Nanobody mutations at a helical surface of a Desulfovibrio regulator

A tryptophan, the only one in its chain, lay in a helix at the site studied here, one turn from a tyrosine and in the company of small aliphatic and charged residues. The target was a putative transcription regulator with a helix-turn-helix domain from Desulfovibrio ferrophilus, and the binder was a nanobody, numbered sequentially along its chain. Everything said here about structure and binding was drawn from computed predictions, not measurements.

Target sequence: MEKIIVNLCESLHLQKPNRQARLKAWMVTYGLESRELARAAGVSPQMMSMIISGRRAPRERIERLVQAGVPRELLPDPREGKRSSSSSIA

Starting nanobody: QVKLQQSGGGLVQPGGSLRLSCAASESIFIMNTRGWYRQAPGNQRELVATIQVSGKAKYADSVKGRFTISRDNAKNTVYLQMNNLEPGDTAVYYCNLKEFLESGGTEDYWGQGTQVTVSS

Predicted structure:
């Protein structure tokens, strides 16, 4: 069974739900929408959408979401890819 | 105004067990964190355990393996099961609820405190 499951996953290229998909599944489990997370993080809906997709990972807001009960592994890692326009020039 | 009502403390012999309960007076924003703290005479209030809406829990090192925090979201109640109690567990136990406000801040609510005494 394990070998069959692994082989099927590899051949379909659909195996692991990405982080965003796992976060959305977790939200459904607890009846949460983007607006509830935005409230918990103290951010606008637009910023929350960027956090959910991983386009932004503001450390302070991520920590607030973790404190509010969002599993850290489902949130973007603020340490991956420091996003600063000045950094890209240097 | 949210009020936290505690119950379940008392006197117990070493090795004994107690279960603490803490009910909130009303429903609040579902993304809240519940916790238990304790304070022995002459000491600062210290964290014992916390539990998030998902059921994920964290424990102070001194109680790991002996205490279990749980929550019932439908009843707005958090529990602390305390097993294999030691005299060093003697303290006033306070439940906590951390609410995340629409303003972006947080508010902590505290129960009235419950005495737990472990002595032979």
């Amino acid at each position: 069974m394990e070998k069959i499951i692994v082989n099927l996953c590899e051949s379909l290229h659909l195996q692991k739900p990405n982080r965003q998909a796992r976060l959305k599944a977790w939200m459904v489990t607890y009846g949460l929408e983007s607006r509830e997370l935005a409230r918990a993080a103290g951010v606008s809906p637009q910023m929350m959408s960027m956090i959910i997709s991983g386009r932004r990972a503001p450390r302070e807001r991520i920590e607030r979401l973790v404190q509010a009960g969002v599993p850290r592994e489902l949130l973007p890692d603020p340490r991956e890819g420091k996003r600063s326009s000045s950094s890209s020039i240097a | 105004q949210v009020k936290l009502q505690q119950s379940g403390g008392g006197l117990v012999q070493p090795g004994g067990s107690l279960r603490l309960s803490c009910a909130a007076s009303e429903s609040i924003f579902i993304m809240n964190t519940r916790g238990w703290y304790r304070q022995a005479p002459g000491n600062q209030r210290e964290l014992v355990a916390t539990i998030q809406v998902s059921g994920k829990a964290k424990y102070a090192d001194s109680v790991k393996g002996r205490f279990t925090i749980s929550r019932d979201n439908a009843k707005n109640t958090v529990y602390l099961q305390m097993n294999n109690l030691e005299p060093g567990d003697t303290a006033v136990y306070y439940c906590n609820l951390k609410e995340f406000l629409e303003s972006g801040g947080t508010e902590d609510y505290w129960g009235q405190g419950t005495q737990v005494t472990v002595s032979s």

Each mutant was compared with the baseline, the best design up to that point. Mutations were always in the nanobody, and the partners named for each were target residues. Mutations came in groups, so explanations of their individual effects are inferences.

The starting nanobody had no reliable pose, and thus no contacts that could be assigned. The first mutant changed CDR3 with F100→L, L101→G and G104→A. The predicted effect was negative. Its placement remained uncertain, leaving no structural explanation.

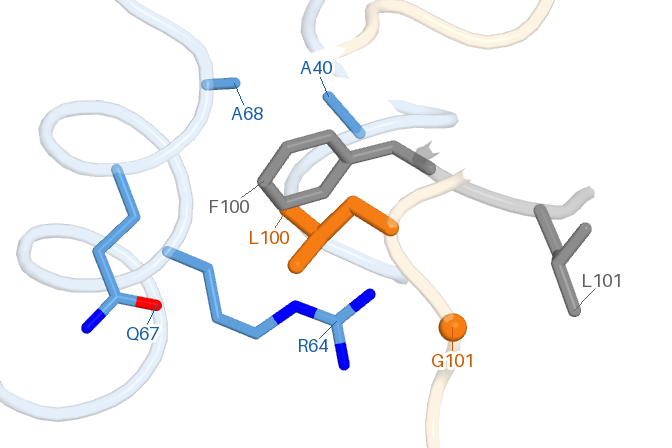
F100→L and L101→G near target A40, R64, Q67 and A68, with old side chains gray, new ones orange and target residues blue. Here and below, any dashes link polar atoms that lie close in one sampled model; the text follows the consensus of the predictions, so the two can differ.

I30→A in CDR1, S54→E in CDR2 and F100→Y in CDR3 likewise replaced residues without known partners. The calculation disfavored this mutant, which also found no dependable pose, and the starting sequence remained the baseline.

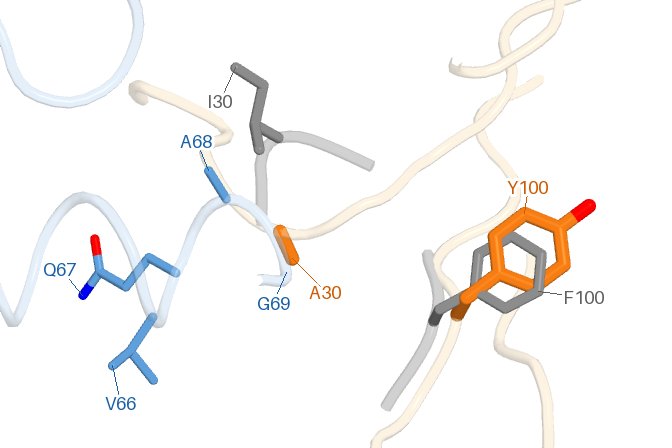
F100→Y and I30→A near target V66 to G69, with the old binder laid onto the new pose.

The next mutant combined M31→L in CDR1 with F100→P and L101→K, again at positions with no assigned contacts. It gave a large predicted gain and became the baseline. A defined interface appeared: L31 rested against target L32, A68 and V70, P100 lay on A40 and A68, and the backbone of K101 hydrogen-bonded to R64. Leucine plausibly suited this nonpolar patch, while the compact proline could approach the alanines closely and stiffen CDR3.

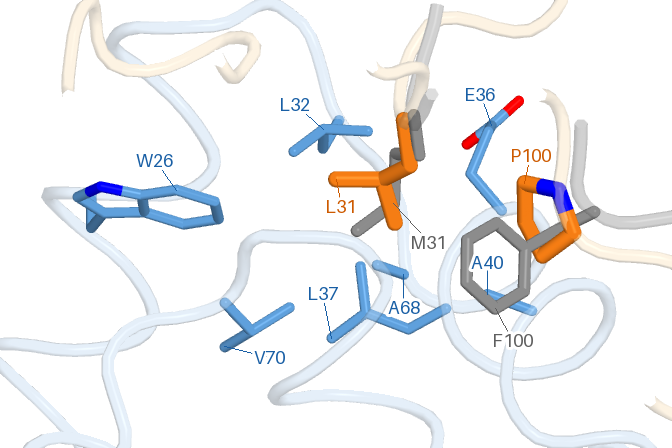
M31→L and F100→P with target W26, L32, E36, L37, A40, A68 and V70.

I28→D, F29→V and E102→Q followed. I28 had no steady partner, F29 lay against target E36, R39 and A40, and E102 touched R39 while its backbone bonded to R64. Predicted affinity was much higher, and all three were carried forward. D28 only grazed E36, V29 grazed E36 and R39, and Q102 kept just the bond to R64. However, the backbones of nanobody I30 and L31 now hydrogen-bonded to E36, and L31 reached G69. Removing the phenyl ring may have let CDR1 settle against the glutamate.

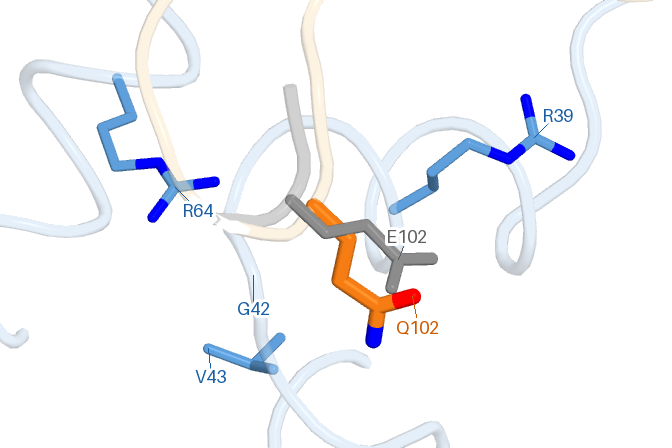
E102→Q with target R39, G42, V43 and R64.

V29→I enlarged a peripheral residue, while L31→Y and P100→Y placed aromatic rings where leucine had covered target L32, E36 and A68 to V70, and proline A40 and A68. The result was a large predicted loss. The mutant could no longer be placed reliably, perhaps because the rings crowded a patch that had fitted smaller side chains.

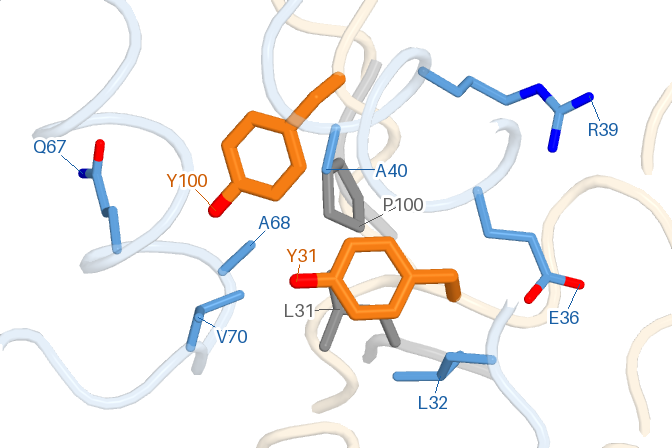
L31→Y and P100→Y with target L32, E36, R39, A40, Q67, A68 and V70.

Another mutant carried I30→V, S54→N and G104→N. I30 had touched target L32 besides bonding to E36, S54 had lain against Y30 with a backbone hydrogen bond, and G104 had skimmed R64. Predicted affinity was lower. V30 preserved its contacts and leaned on E36, N104 met R64 and Q102 reached G42, but N54 lay on W26 and Y30 without the bond, and L31 left G69. The added packing apparently did not offset these losses.

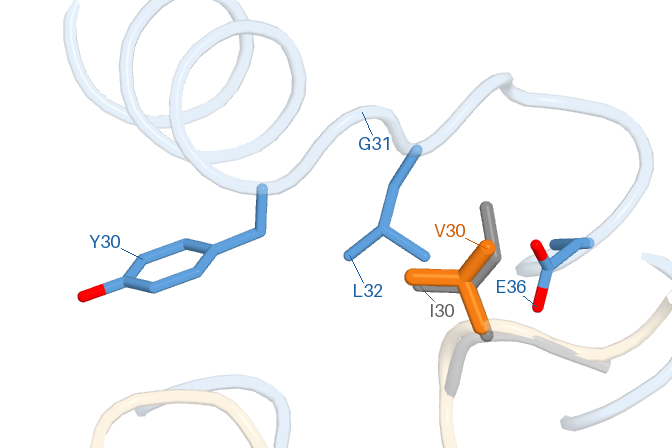
I30→V with target Y30, G31, L32 and E36.

L31→I, S54→T and P100→R altered the leucine on the nonpolar patch, the serine at target Y30 and the proline over A40 and A68. The calculation strongly disfavored them, and no trustworthy pose remained. Branching near the backbone at position 31, or a long charged chain over the alanines, could have spoiled the fit.

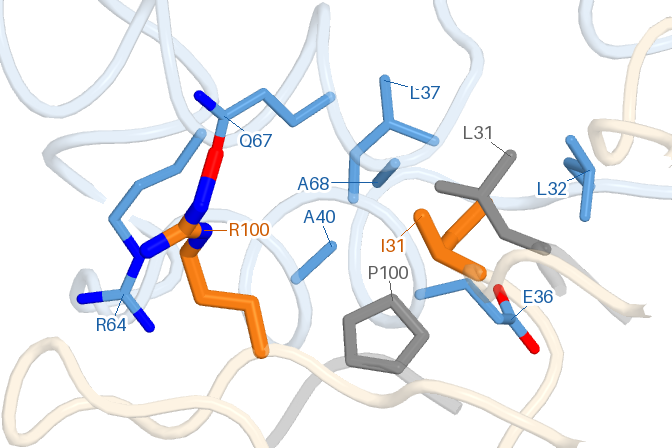
L31→I and P100→R with target L32, E36, L37, A40, R64, Q67 and A68.

S54→T was then paired with Q102→E and S103→T, replacing the partner of target Y30, a backbone partner of R64 and a residue that brushed R64. This brought a predicted loss, although a pose survived. E102 regained R39 and kept its backbone bond, and T103 stayed marginal. T54 touched W26 instead of Y30, while V53 left W26 and L31 left G69, suggesting that CDR2 had shifted unfavorably on the aromatic pair.

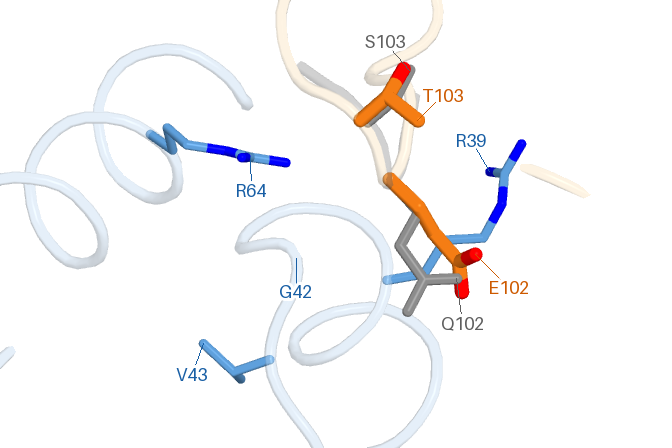
Q102→E and S103→T with target R39, G42, V43 and R64.

I30→R, Q102→R and G104→N changed the residue against target L32, the glutamine whose backbone held R64 and the glycine beside R64. The predicted effect was positive, and this mutant became the baseline. Both arginines retained the existing backbone bonds. R30 also lay on target G31 and hydrogen-bonded to its backbone, R102 lay along R39 and bonded to the backbone of V43, and N104 rested on R64. Long hydrogen-bond donors probably suited the carbonyls of these target loops, outweighing the withdrawal of L31 from G69 and V70.

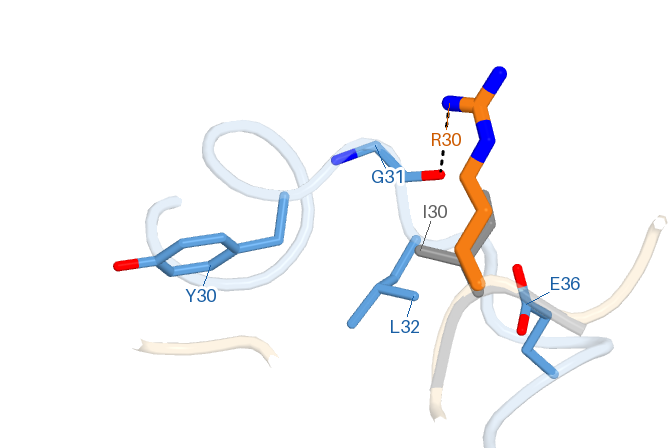
I30→R with target Y30, G31, L32 and E36.

The following mutant introduced D28→R near target E36, P100→L over A40 and A68, and S103→D at the fringe of R64. Predicted affinity was much lower. R28 approached the like charge of target R35, L100 moved to R64, Q67 and A68, and D103 had no steady partner. N104 gained hydrogen bonds to R61 and R64, but L31 lost its bond to E36, and R102 its bonds to V43 and R64. Repulsion and a displaced CDR3 were both plausible causes.

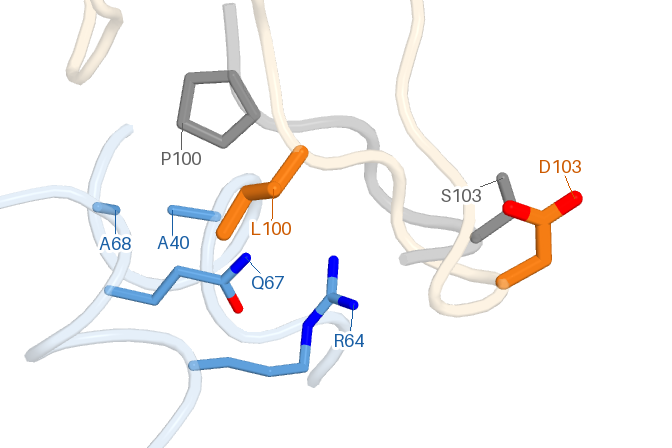
P100→L and S103→D with target A40, R64, Q67 and A68.

D28→S, L31→Y and S54→G replaced a light contact with target E36, the leucine on L32 and A68, and the serine now resting on both W26 and Y30. A large predicted loss followed, with no settled pose. Tyrosine at position 31 had accompanied such a collapse before, making its bulk the leading suspect.

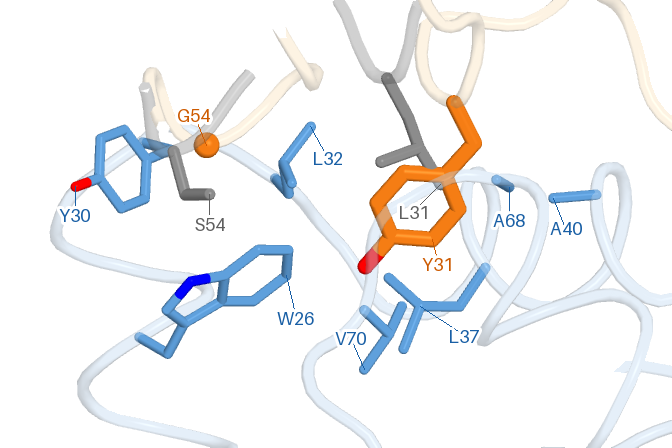
L31→Y and S54→G with target W26, Y30, L32, L37, A40, A68 and V70.

In the mutant with V29→G, Q52→H and N104→M, the old residues had respectively grazed target E36 and R39, touched G69 and rested on R64. The predicted effect was strongly negative, and the pose became uncertain. Glycine may have loosened CDR1, or histidine fitted poorly at G69, but the contacts did not identify a cause.

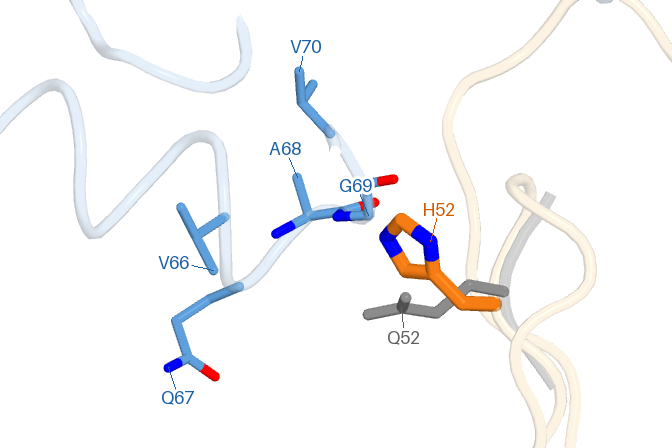
Q52→H with target V66 to V70, the mutant laid onto the baseline pose.

R30→L and R102→P removed the arginines bonded to the backbone of target G31 and V43, while T33→V changed a residue barely reaching Q67 and A68. This mutant was heavily disfavored by the calculation. L30 touched only L32, V33 had no steady partner, and the backbone of P102 bonded to R61 instead of R64. Nanobody E26 and D28 formed salt bridges with target R39 and L31 reached L37, but CDR1 lost its bonds to E36 and CDR2 loosened from Y30. The new ion pairs seemed a poor exchange for that hydrogen-bond network.

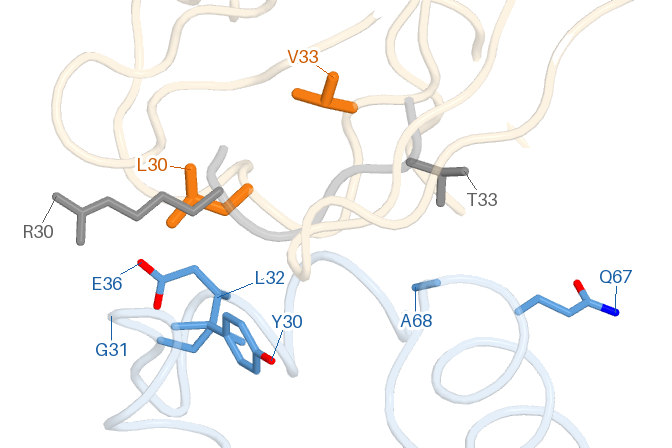
R30→L and T33→V with target Y30, G31, L32, E36, Q67 and A68.

Next came R30→Q at target G31 and E36, S54→W at W26 and Y30, and K101→Q, where the backbone held R64. Predicted affinity fell. Q101 kept that bond, and Q30 held E36 but no longer reached G31. W54 added packing on P71 and a bond to the backbone of G69, yet lost the bond to Y30. The larger aromatic surface apparently failed to compensate for the bonds given up.

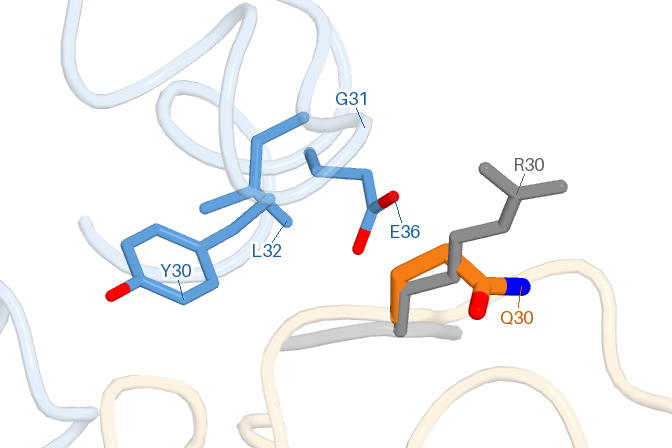
R30→Q with target Y30, G31, L32 and E36.

V29→M lengthened the residue skirting target E36 and R39, while V53→T and S54→N changed both residues on W26 and Y30. The calculation returned a large loss. M29 packed more fully and N54 kept the serine's contacts, but the more polar T53 left W26. Q52 bonded to the backbone of Q67, P100 slid from A68 toward R39, and the bonds from K101 to R64 and R102 to V43 disappeared. Changes in the other loops had probably pulled CDR3 out of position.

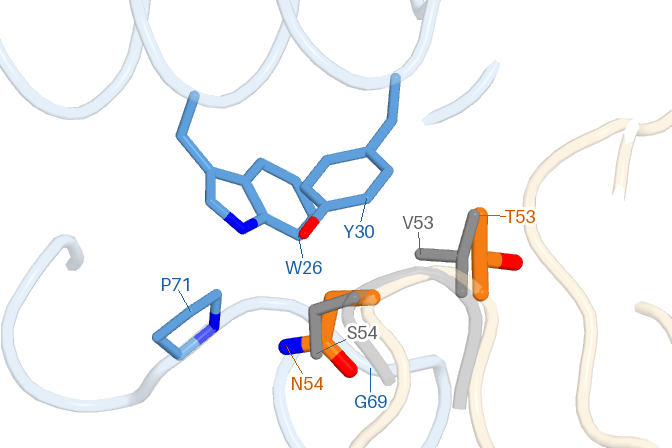
S54→N and V53→T with target W26, Y30, G69 and P71.

L31→R put a charge in place of the leucine on target L32 and A68, and K101→Y and N104→A changed residues contacting R64. The predicted effect was markedly negative, and no reliable pose emerged. Arginine was likely a poor match for the nonpolar patch, though the CDR3 mutations may have contributed.

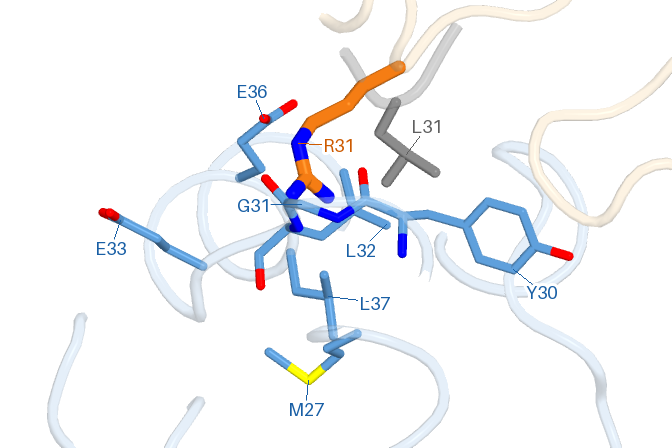
L31→R with target M27, Y30 to E33, E36 and L37, the mutant laid onto the baseline pose.

S54→R replaced the serine on target W26 and Y30, R102→K the arginine spanning R39, V43 and R64, and S103→T a marginal neighbor of R64. Predicted affinity was far lower, and the placement was uncertain. Arginine may have crowded the aromatic pair, and the shorter lysine may have missed the backbone of V43.

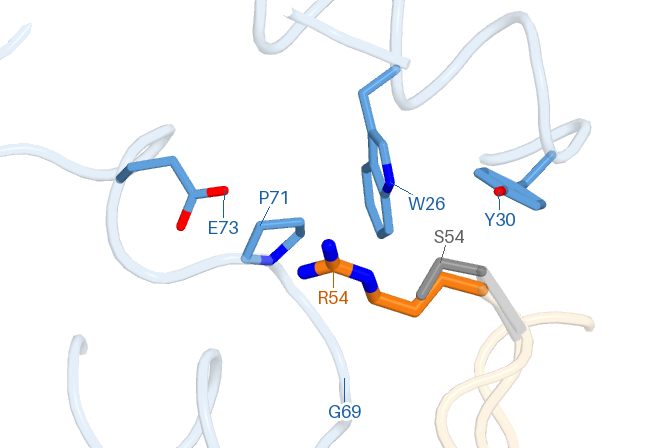
S54→R with target W26, Y30, G69, P71 and E73.

The best design overall was therefore the baseline established by I30→R, Q102→R and G104→N, which also retained D28, V29, L31, P100 and K101. It had a confidently modelled interface and much higher predicted affinity than the start.

Final nanobody: QVKLQQSGGGLVQPGGSLRLSCAASESDVRLNTRGWYRQAPGNQRELVATIQVSGKAKYADSVKGRFTISRDNAKNTVYLQMNNLEPGDTAVYYCNLKEPKRSNGTEDYWGQGTQVTVSS

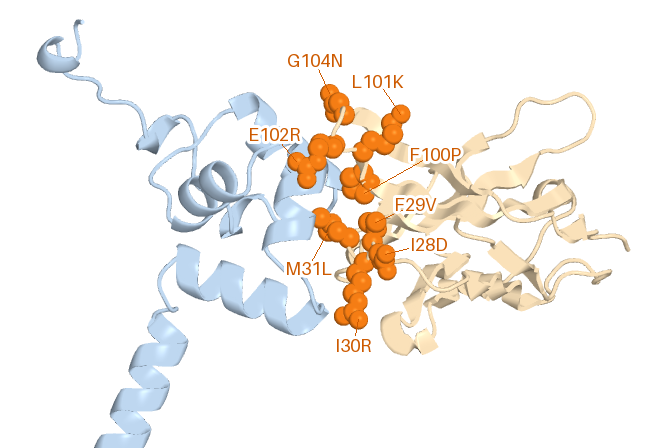
The final complex, with the target pale blue, the nanobody pale orange and side chains differing from the start as orange spheres.

For this target, the predictions favored compact nonpolar side chains at the center: leucine at nanobody position 31 against target L32 and A68, and proline at 100 over A40 and A68. Around them, they favored backbone hydrogen bonds from positions 30 and 31 to E36 and from 101 and 102 to R64, with arginines at 30 and 102 reaching the backbone of target G31 and V43. Valine at 53 and serine at 54 suited the W26 and Y30 pair, supported by glutamine at 52 on G69 and asparagine at 104 on R64. Although no mutation was tested alone, the calculations argued against aromatic, charged or beta-branched residues at 31, larger side chains at 100, positive charge near target R35, and extra packing obtained at the expense of the hydrogen bonds.